Designing a nanobody against an XRE family regulator

The target is an XRE family transcriptional regulator from Thiolapillus brandeum.

Target sequence: MHMKQENQQLNIPNKVKQLRKSRGITQVDMAGLLGVTQSKISRLERGVIPITVDELAAIADVLDVPVYTLFQFDQAA

Starting nanobody, numbered sequentially along the chain: QVQLQQSGGGLVQAGGSLRLSCAASGRTSSIKSLGWFRQAPGKEREFVGGIVLNLDYITYADSVRGRFTISRDDAKATVYLQMNSLKPEDTAVYYCATSSRSYLSRLPESYPIWGQGTQVTVSS

In silico complex, binder last:
């Protein structure tokens, strides 16, 4: 099975969503910790708006992961 | 090590109030978040509310929002759960749980350290 190049593209919004859910953090609580609205978190996770580098760093801090973790693909090995 | 000692439970009539305490001892400076959970007979543990201590961020489950309040006394290393307007469906064993993680989790499995539990019974 060949990993397609598009499957190796970054899907940061989905990675953020998956990490947040796995840690049991609700969108409301993540928004509260970041000082933004829950609606903004929903739009970020759906990929409807861009995530700035500063925002990504703050998200990584809330999720308690190194920022590079958000650049990892979800693909099977 | 961190140990948690709970107190303040009991029997109360519907509409009444109770305050639960969760007192920490040991390396309490390592505690970054605390969650309150409850377990009714035959049910899974459910999140009630929690606090991220260094950010003073507090949140609640929808079922208790507006009736329950979390507060703290840092000098006593104690977190409180003030429960007002109690209903029979609030009857459960209440637990506090802590983590050294800087995020607030609503999942019981995210917490390595648990208090012993306090029974709260609300009669109609």
């Amino acid at each position: 099975m060949h990993m397609k190049q598009e499957n190796q593209q970054l899907n940061i919004p989905n990675k953020v969503k998956q990490l947040r859910k796995s840690r049991g953090i609700t969108q409301v609580d993540m928004a509260g910790l970041l000082g933004v609205t829950q609606s903004k978190i929903s739009r970020l996770e759906r990929g409807v708006i861009p995530i700035t580098v500063d925002e990504l760093a703050a998200i990584a801090d809330v999720l308690d992961v190194p920022v590079y973790t958000l650049f990892q693909f979800d693909q099977a090995a | 090590q961190v140990q948690l000692q709970q107190s303040g439970g009991g029997l109360v009539q519907a509409g009444g109030s109770l305050r639960l305490s969760c007192a920490a001892s040991g390396r309490t400076s390592s505690i970054k978040s605390l969650g309150w959970f409850r377990q009714a007979p035959g049910k899974e543990r459910e999140f009630v509310g929690g606090i991220v201590l260094n950010l003073d961020y507090i949140t609640y489950a929808d079922s208790v929002r507006g009736r329950f309040t979390i507060s703290r006394d840092d000098a006593k290393a104690t977190v409180y759960l003030q429960m007002n307007s109690l209903k029979p469906e609030d009857t459960a064993v209440y637990y506090c749980a802590t983590s050294s993680r800087s995020y607030l989790s609503r999942l019981p499995e995210s917490y390595p350290i648990w208090g012993q539990g306090t029974q709260v019974t609300v009669s109609s």

All structures and binding outcomes here are computed, and none has been measured.

In terms of predicted binding, Arg106Phe in the binder's CDR3 is neither a gain nor a loss, so the starting design stays. Phenylalanine keeps the backbone hydrogen bond to target Gly24 and the contact with Thr26, but gives up arginine's salt bridge to Asp29. New packing against Gly24 may make up the difference.

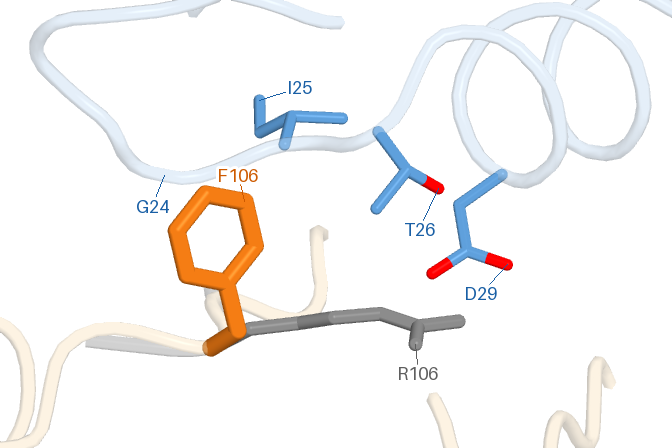
Arg106Phe, with the old side chain gray, the new one orange, and target Gly24, Ile25, Thr26 and Asp29 blue. Throughout, dashed lines are the polar contacts of just the one model drawn; the description keeps to bonds found in a majority of the models.

With Leu104Met in CDR3, affinity is expected to increase, and this becomes the best design so far. Both side chains only graze target Gly24, Ile25 and Asp29, so the contacts don't explain the gain.

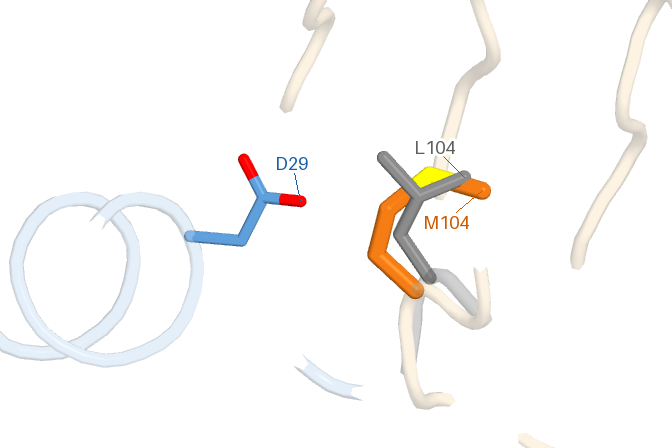
Leu104Met beside target Asp29.

By the model's reckoning, the Met104Trp variant is a much weaker binder than the best design so far. It cannot be placed reliably on the target. A rigid indole may be too bulky where flexible methionine fits beside target Asp29.

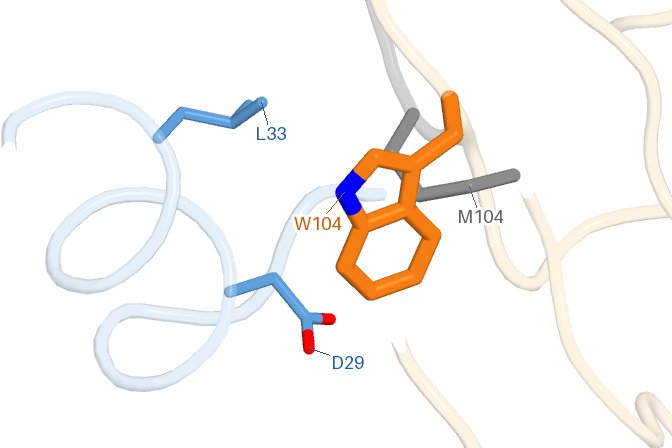
Met104Trp with target Asp29 and Leu33.

The Ser110Glu change in CDR3 helps predicted binding and is carried forward. Serine hardly reaches target Arg23, whereas the longer glutamate rests against it. Their opposite charges probably help, although no salt bridge is modelled.

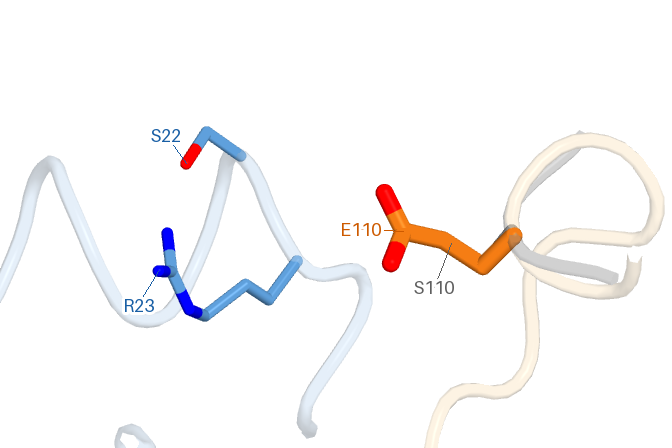
Ser110Glu near target Ser22 and Arg23.

The Tyr103His variant is predicted to associate less readily than the best design so far. This CDR3 tyrosine lies against target Arg23, Ile25 and Asp64. Histidine loses the Asp64 contact, suggesting that its smaller, more polar ring covers the patch less well.

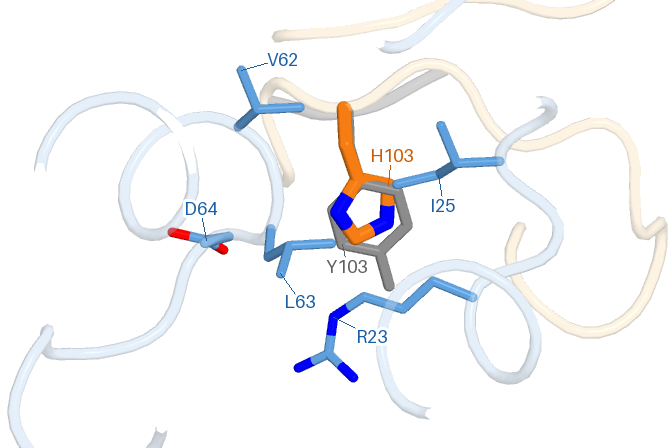
Tyr103His with target Arg23, Ile25 and Asp64.

For computed binding, Tyr57Arg + Ser102Ala is a large step backward, with no dependable bound structure. The binder's Tyr57, in CDR2, hydrogen bonds to target Asp29 and lies along the helix at Gly32 and Leu33, while its Ser102 only brushes target Asp64. Losing the tyrosine seems the likelier cause, but the changes are not tested separately.

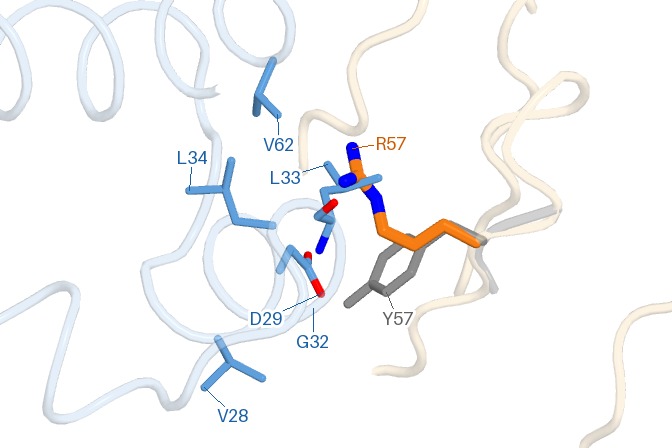
Tyr57Arg laid onto the earlier design's pose, near target Asp29, Gly32 and Leu33.

With Tyr103Arg, affinity is expected to decrease. Arginine keeps tyrosine's contacts and adds packing and a hydrogen bond to the backbone of target Leu63. However, it also brings a positive charge close to target Arg23, and that repulsion may outweigh the additions.

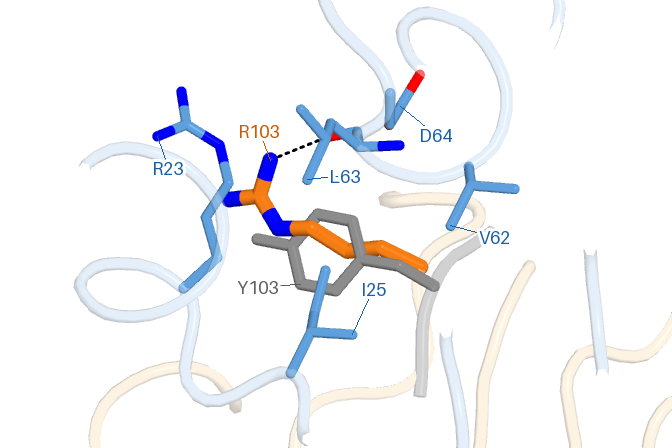
Tyr103Arg among target Arg23, Ile25, Leu63 and Asp64.

As modelled, the Arg106Tyr variant binds about as well as the best design so far, and Arg106 stays. Tyrosine keeps the backbone hydrogen bond to target Gly24 and spreads across Gly24, Ile25 and Thr26. As with phenylalanine, broader contact with this loop seems to offset the lost Asp29 salt bridge.

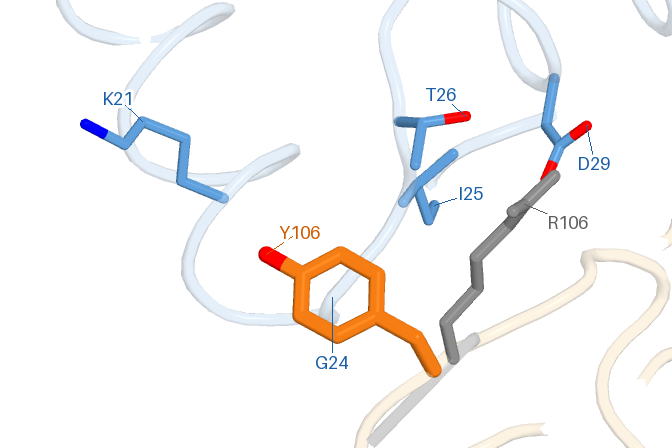
Arg106Tyr with target Gly24, Ile25, Thr26 and Asp29.

The Arg101Lys change in CDR3 is neutral for predicted binding and is not kept. Either side chain forms a salt bridge with target Asp64, so arginine's particular shape appears unnecessary here.

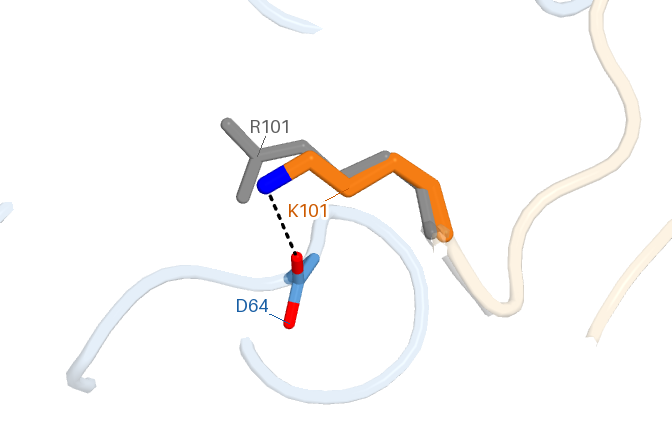
Arg101Lys beside target Asp64.

The Val52Phe + Leu55Arg variant, changed in CDR2, is predicted to associate more readily and becomes the best design so far. Both original residues merely skim target Leu33, as does the new phenylalanine. The arginine settles against Leu33, hydrogen bonds to its backbone and forms a salt bridge with target Asp61. That points to Arg55, though this variant cannot divide the credit. Elsewhere, binder Ser102 now meets target Asp64, while binder Arg101 loses its salt bridge and Glu110 its contact with target Arg23.

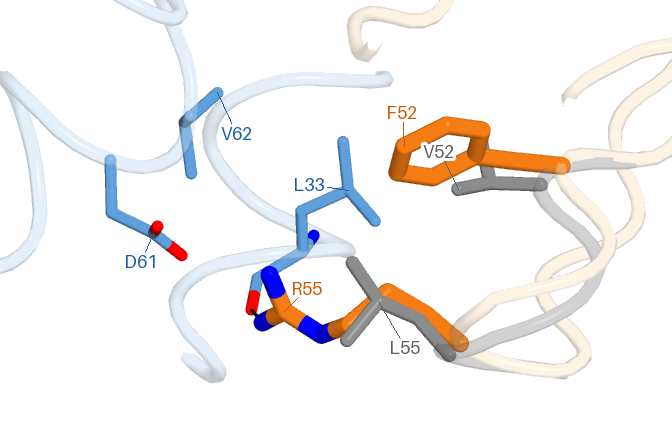
Val52Phe + Leu55Arg with target Leu33, Asp61 and Val62.

In terms of predicted binding, Tyr103Lys is a major setback. Tyrosine covers target Arg23 and Ile25, whereas the lysine variant finds no convincing placement. Removing the ring and putting a positive charge near Arg23 could both contribute.

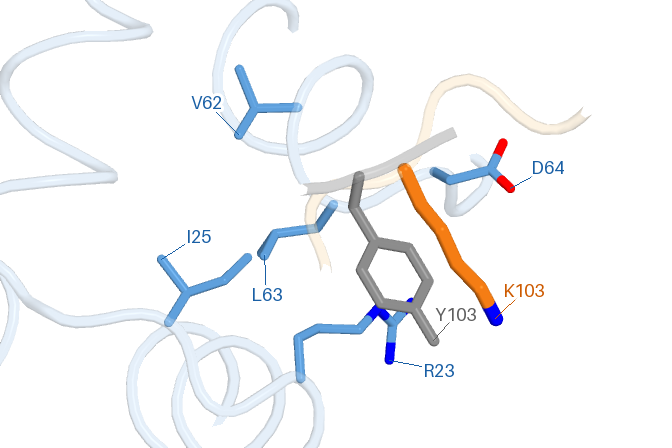
Tyr103Lys near target Arg23, Ile25 and Asp64.

With Arg106Gly, affinity is expected to fall sharply, and the bound arrangement becomes uncertain. Glycine could in principle keep the backbone hydrogen bond to target Gly24, but has no side chain for Thr26 or Asp29 and may loosen CDR3. Unlike the aromatic replacements, it offers nothing in exchange for the salt bridge.

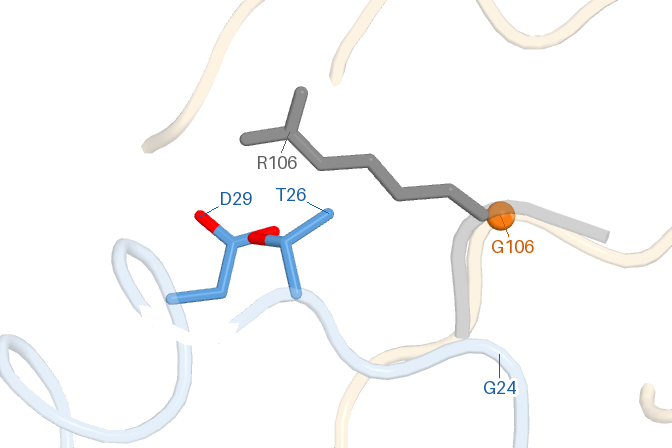
Arg106Gly with target Gly24, Thr26 and Asp29.

By the model's reckoning, Met104Tyr + Ser105Val binds far more weakly than the best design so far, with no trustworthy complex. Valine lacks the hydroxyl that lets serine hydrogen bond to the backbone of target Arg23, and tyrosine puts a bulky ring where methionine makes only light contact. Either could be responsible.

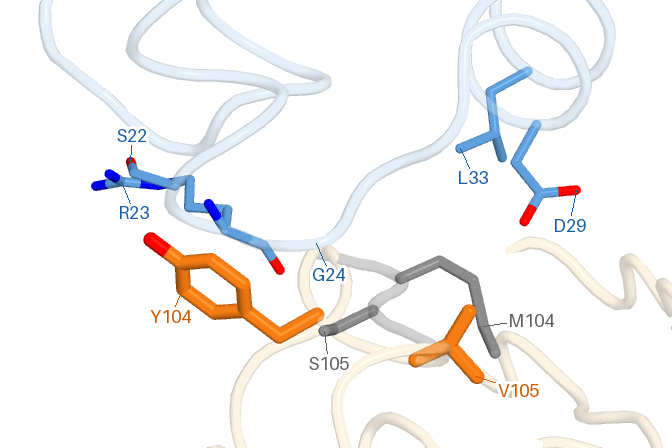
Met104Tyr + Ser105Val laid onto the earlier design's pose, near target Arg23, Gly24, Asp29 and Leu33.

The Ser105Val + Arg106Glu changes badly hurt predicted binding and leave the binder's position unresolved. Besides removing the serine hydroxyl, they turn the salt-bridge partner of target Asp29 into a like charge. Repulsion is plausible, but its share of the loss is unknown.

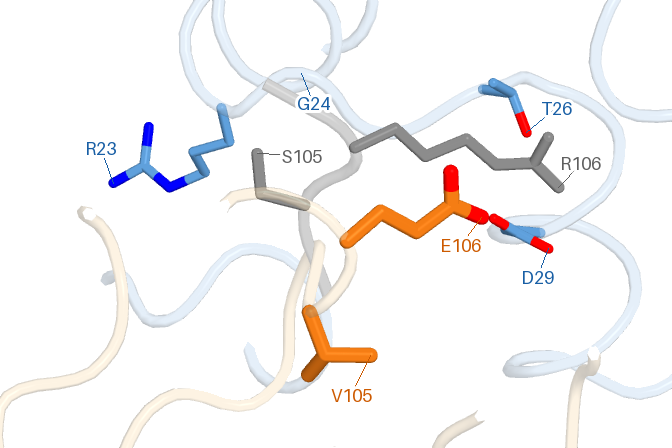
Ser105Val + Arg106Glu with target Arg23, Gly24, Thr26 and Asp29.

The Thr59Asn variant is computed to associate less readily than the best design so far. At this CDR2 position both residues hydrogen bond to target Asp29, but only the branched threonine also sits snugly against it. Binder Arg55 loses its packing with target Leu33 too, so a looser fit may explain the drop.

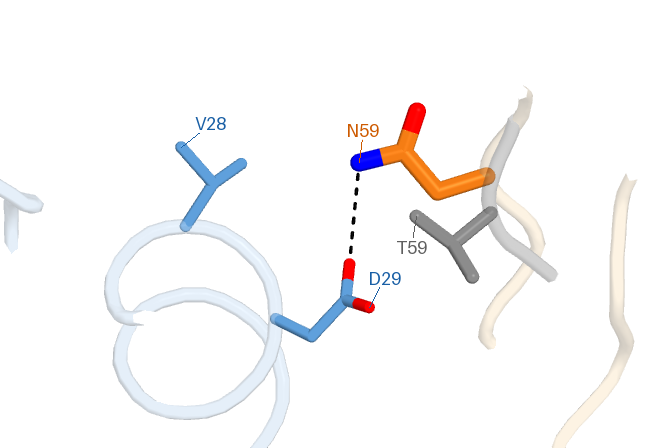
Thr59Asn beside target Val28 and Asp29.

For modelled binding, Tyr57Leu is a large step backward. Leucine still touches target Gly32 and Leu33, but neither hydrogen bonds to Asp29 nor lies against it. Binder Arg55 also loses its packing with target Leu33 and its salt bridge to Asp61. New CDR3 contacts apparently cannot compensate, suggesting that tyrosine's reach and hydroxyl matter beyond simple hydrophobicity.

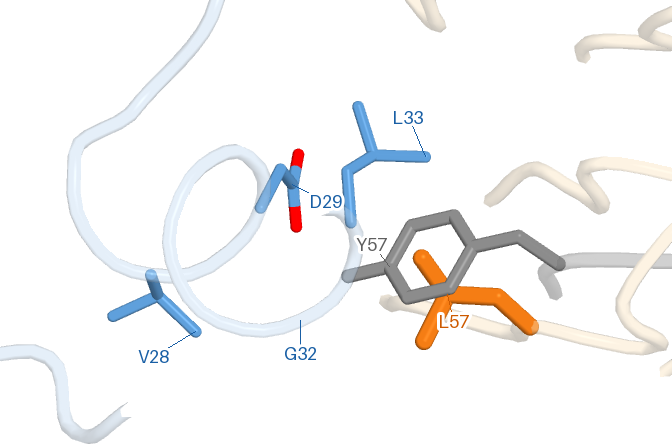
Tyr57Leu with target Asp29, Gly32 and Leu33.

With Thr59His + Met104Trp, affinity is expected to drop steeply. Histidine loses threonine's hydrogen bond and close fit to target Asp29. Tryptophan gains its own hydrogen bond to Asp29 and presses against Leu33, but binder Tyr103 comes away from target Ile25. Since tryptophan already fared poorly alone, histidine need not be the main cause.

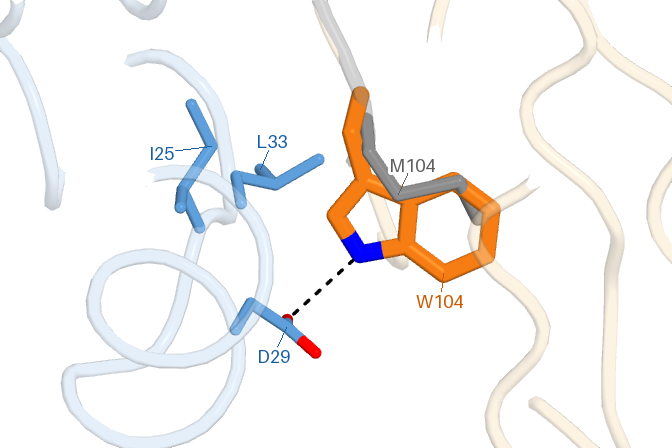
Met104Trp near target Ile25, Asp29 and Leu33.

As modelled, the Tyr103Glu variant is a far weaker binder than the best design so far and has no well-defined place on the target. A negative charge might seem to suit target Arg23, but glutamate probably cannot replace a ring spanning both that side chain and the nonpolar Ile25.

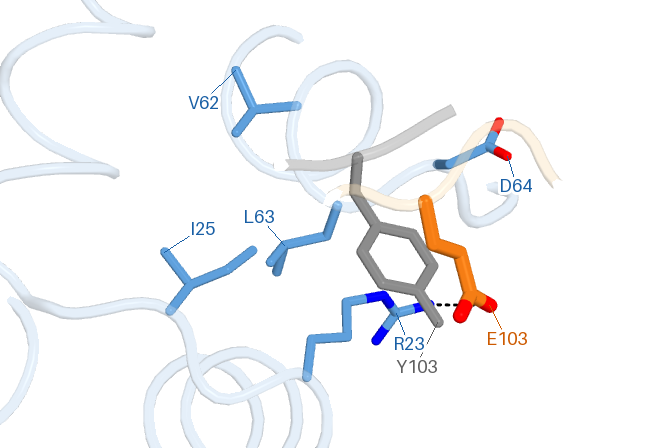
Tyr103Glu with target Arg23, Ile25 and Asp64.

The Arg55Pro change hurts predicted binding. Proline only grazes target Leu33, losing the hydrogen bond to its backbone and the salt bridge to Asp61. Because binder Phe52 remains, this supports a contribution from arginine itself, although proline may also distort CDR2.

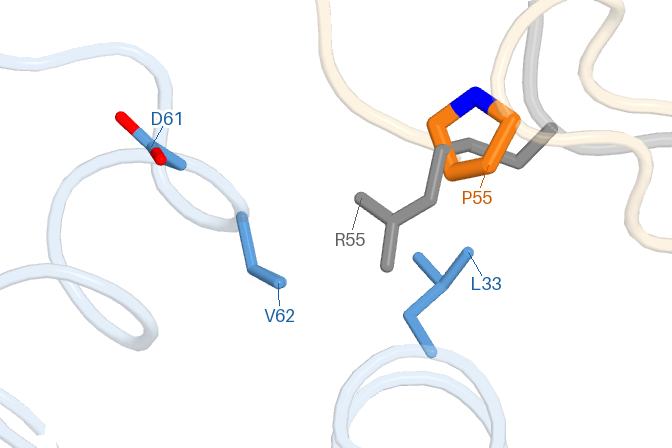
Arg55Pro beside target Leu33, Asp61 and Val62.

The best design overall carries Val52Phe + Leu55Arg + Leu104Met + Ser110Glu. It is predicted to bind far better than the starting nanobody, and its interface is modelled with confidence.

Final sequence: QVQLQQSGGGLVQAGGSLRLSCAASGRTSSIKSLGWFRQAPGKEREFVGGIFLNRDYITYADSVRGRFTISRDDAKATVYLQMNSLKPEDTAVYYCATSSRSYMSRLPEEYPIWGQGTQVTVSS

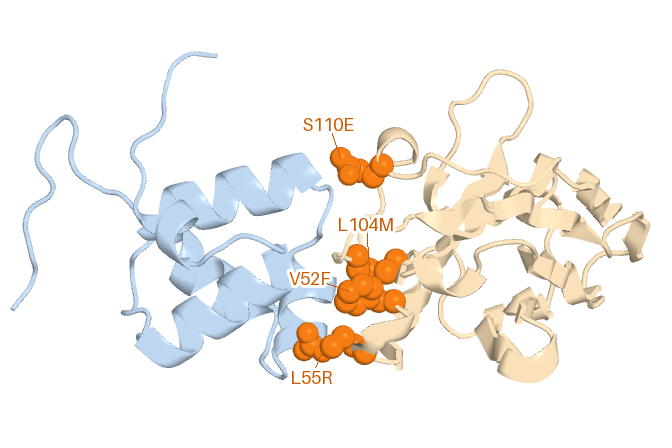
The final complex, with the target pale blue, the binder pale orange and side chains that differ from the start as orange spheres.

The predictions favor a binder whose CDR2 holds the target's helical surface around Asp29 and Leu33. That means tyrosine at binder position 57 for its ring and hydroxyl, compact threonine at 59 for a close hydrogen-bonded fit to target Asp29, and a long, positive arginine at 55 to reach target Asp61. Binder Phe52 accompanies that arginine, but its own value is untested.

In CDR3, they favor covering the target from Arg23 to Thr26. Tyrosine at binder position 103 beats every replacement tried, and position 106 appears to need a large side chain, with arginine, phenylalanine and tyrosine about equal. Binder Ser105 bonds to the target backbone and Leu107 rests on target Gly24, though neither is tested alone. Methionine at 104 and glutamate at 110 each improve predicted binding despite making little contact in the final model.

The predictions argue against charged residues or histidine at binder position 103, tryptophan at 104, glycine at 106, leucine at 57, asparagine at 59 and proline at 55. Arg57, His59, Ala102, Tyr104, Val105 and Glu106 in the binder also deserve caution, but they appear only in paired changes, so their individual effects remain unknown.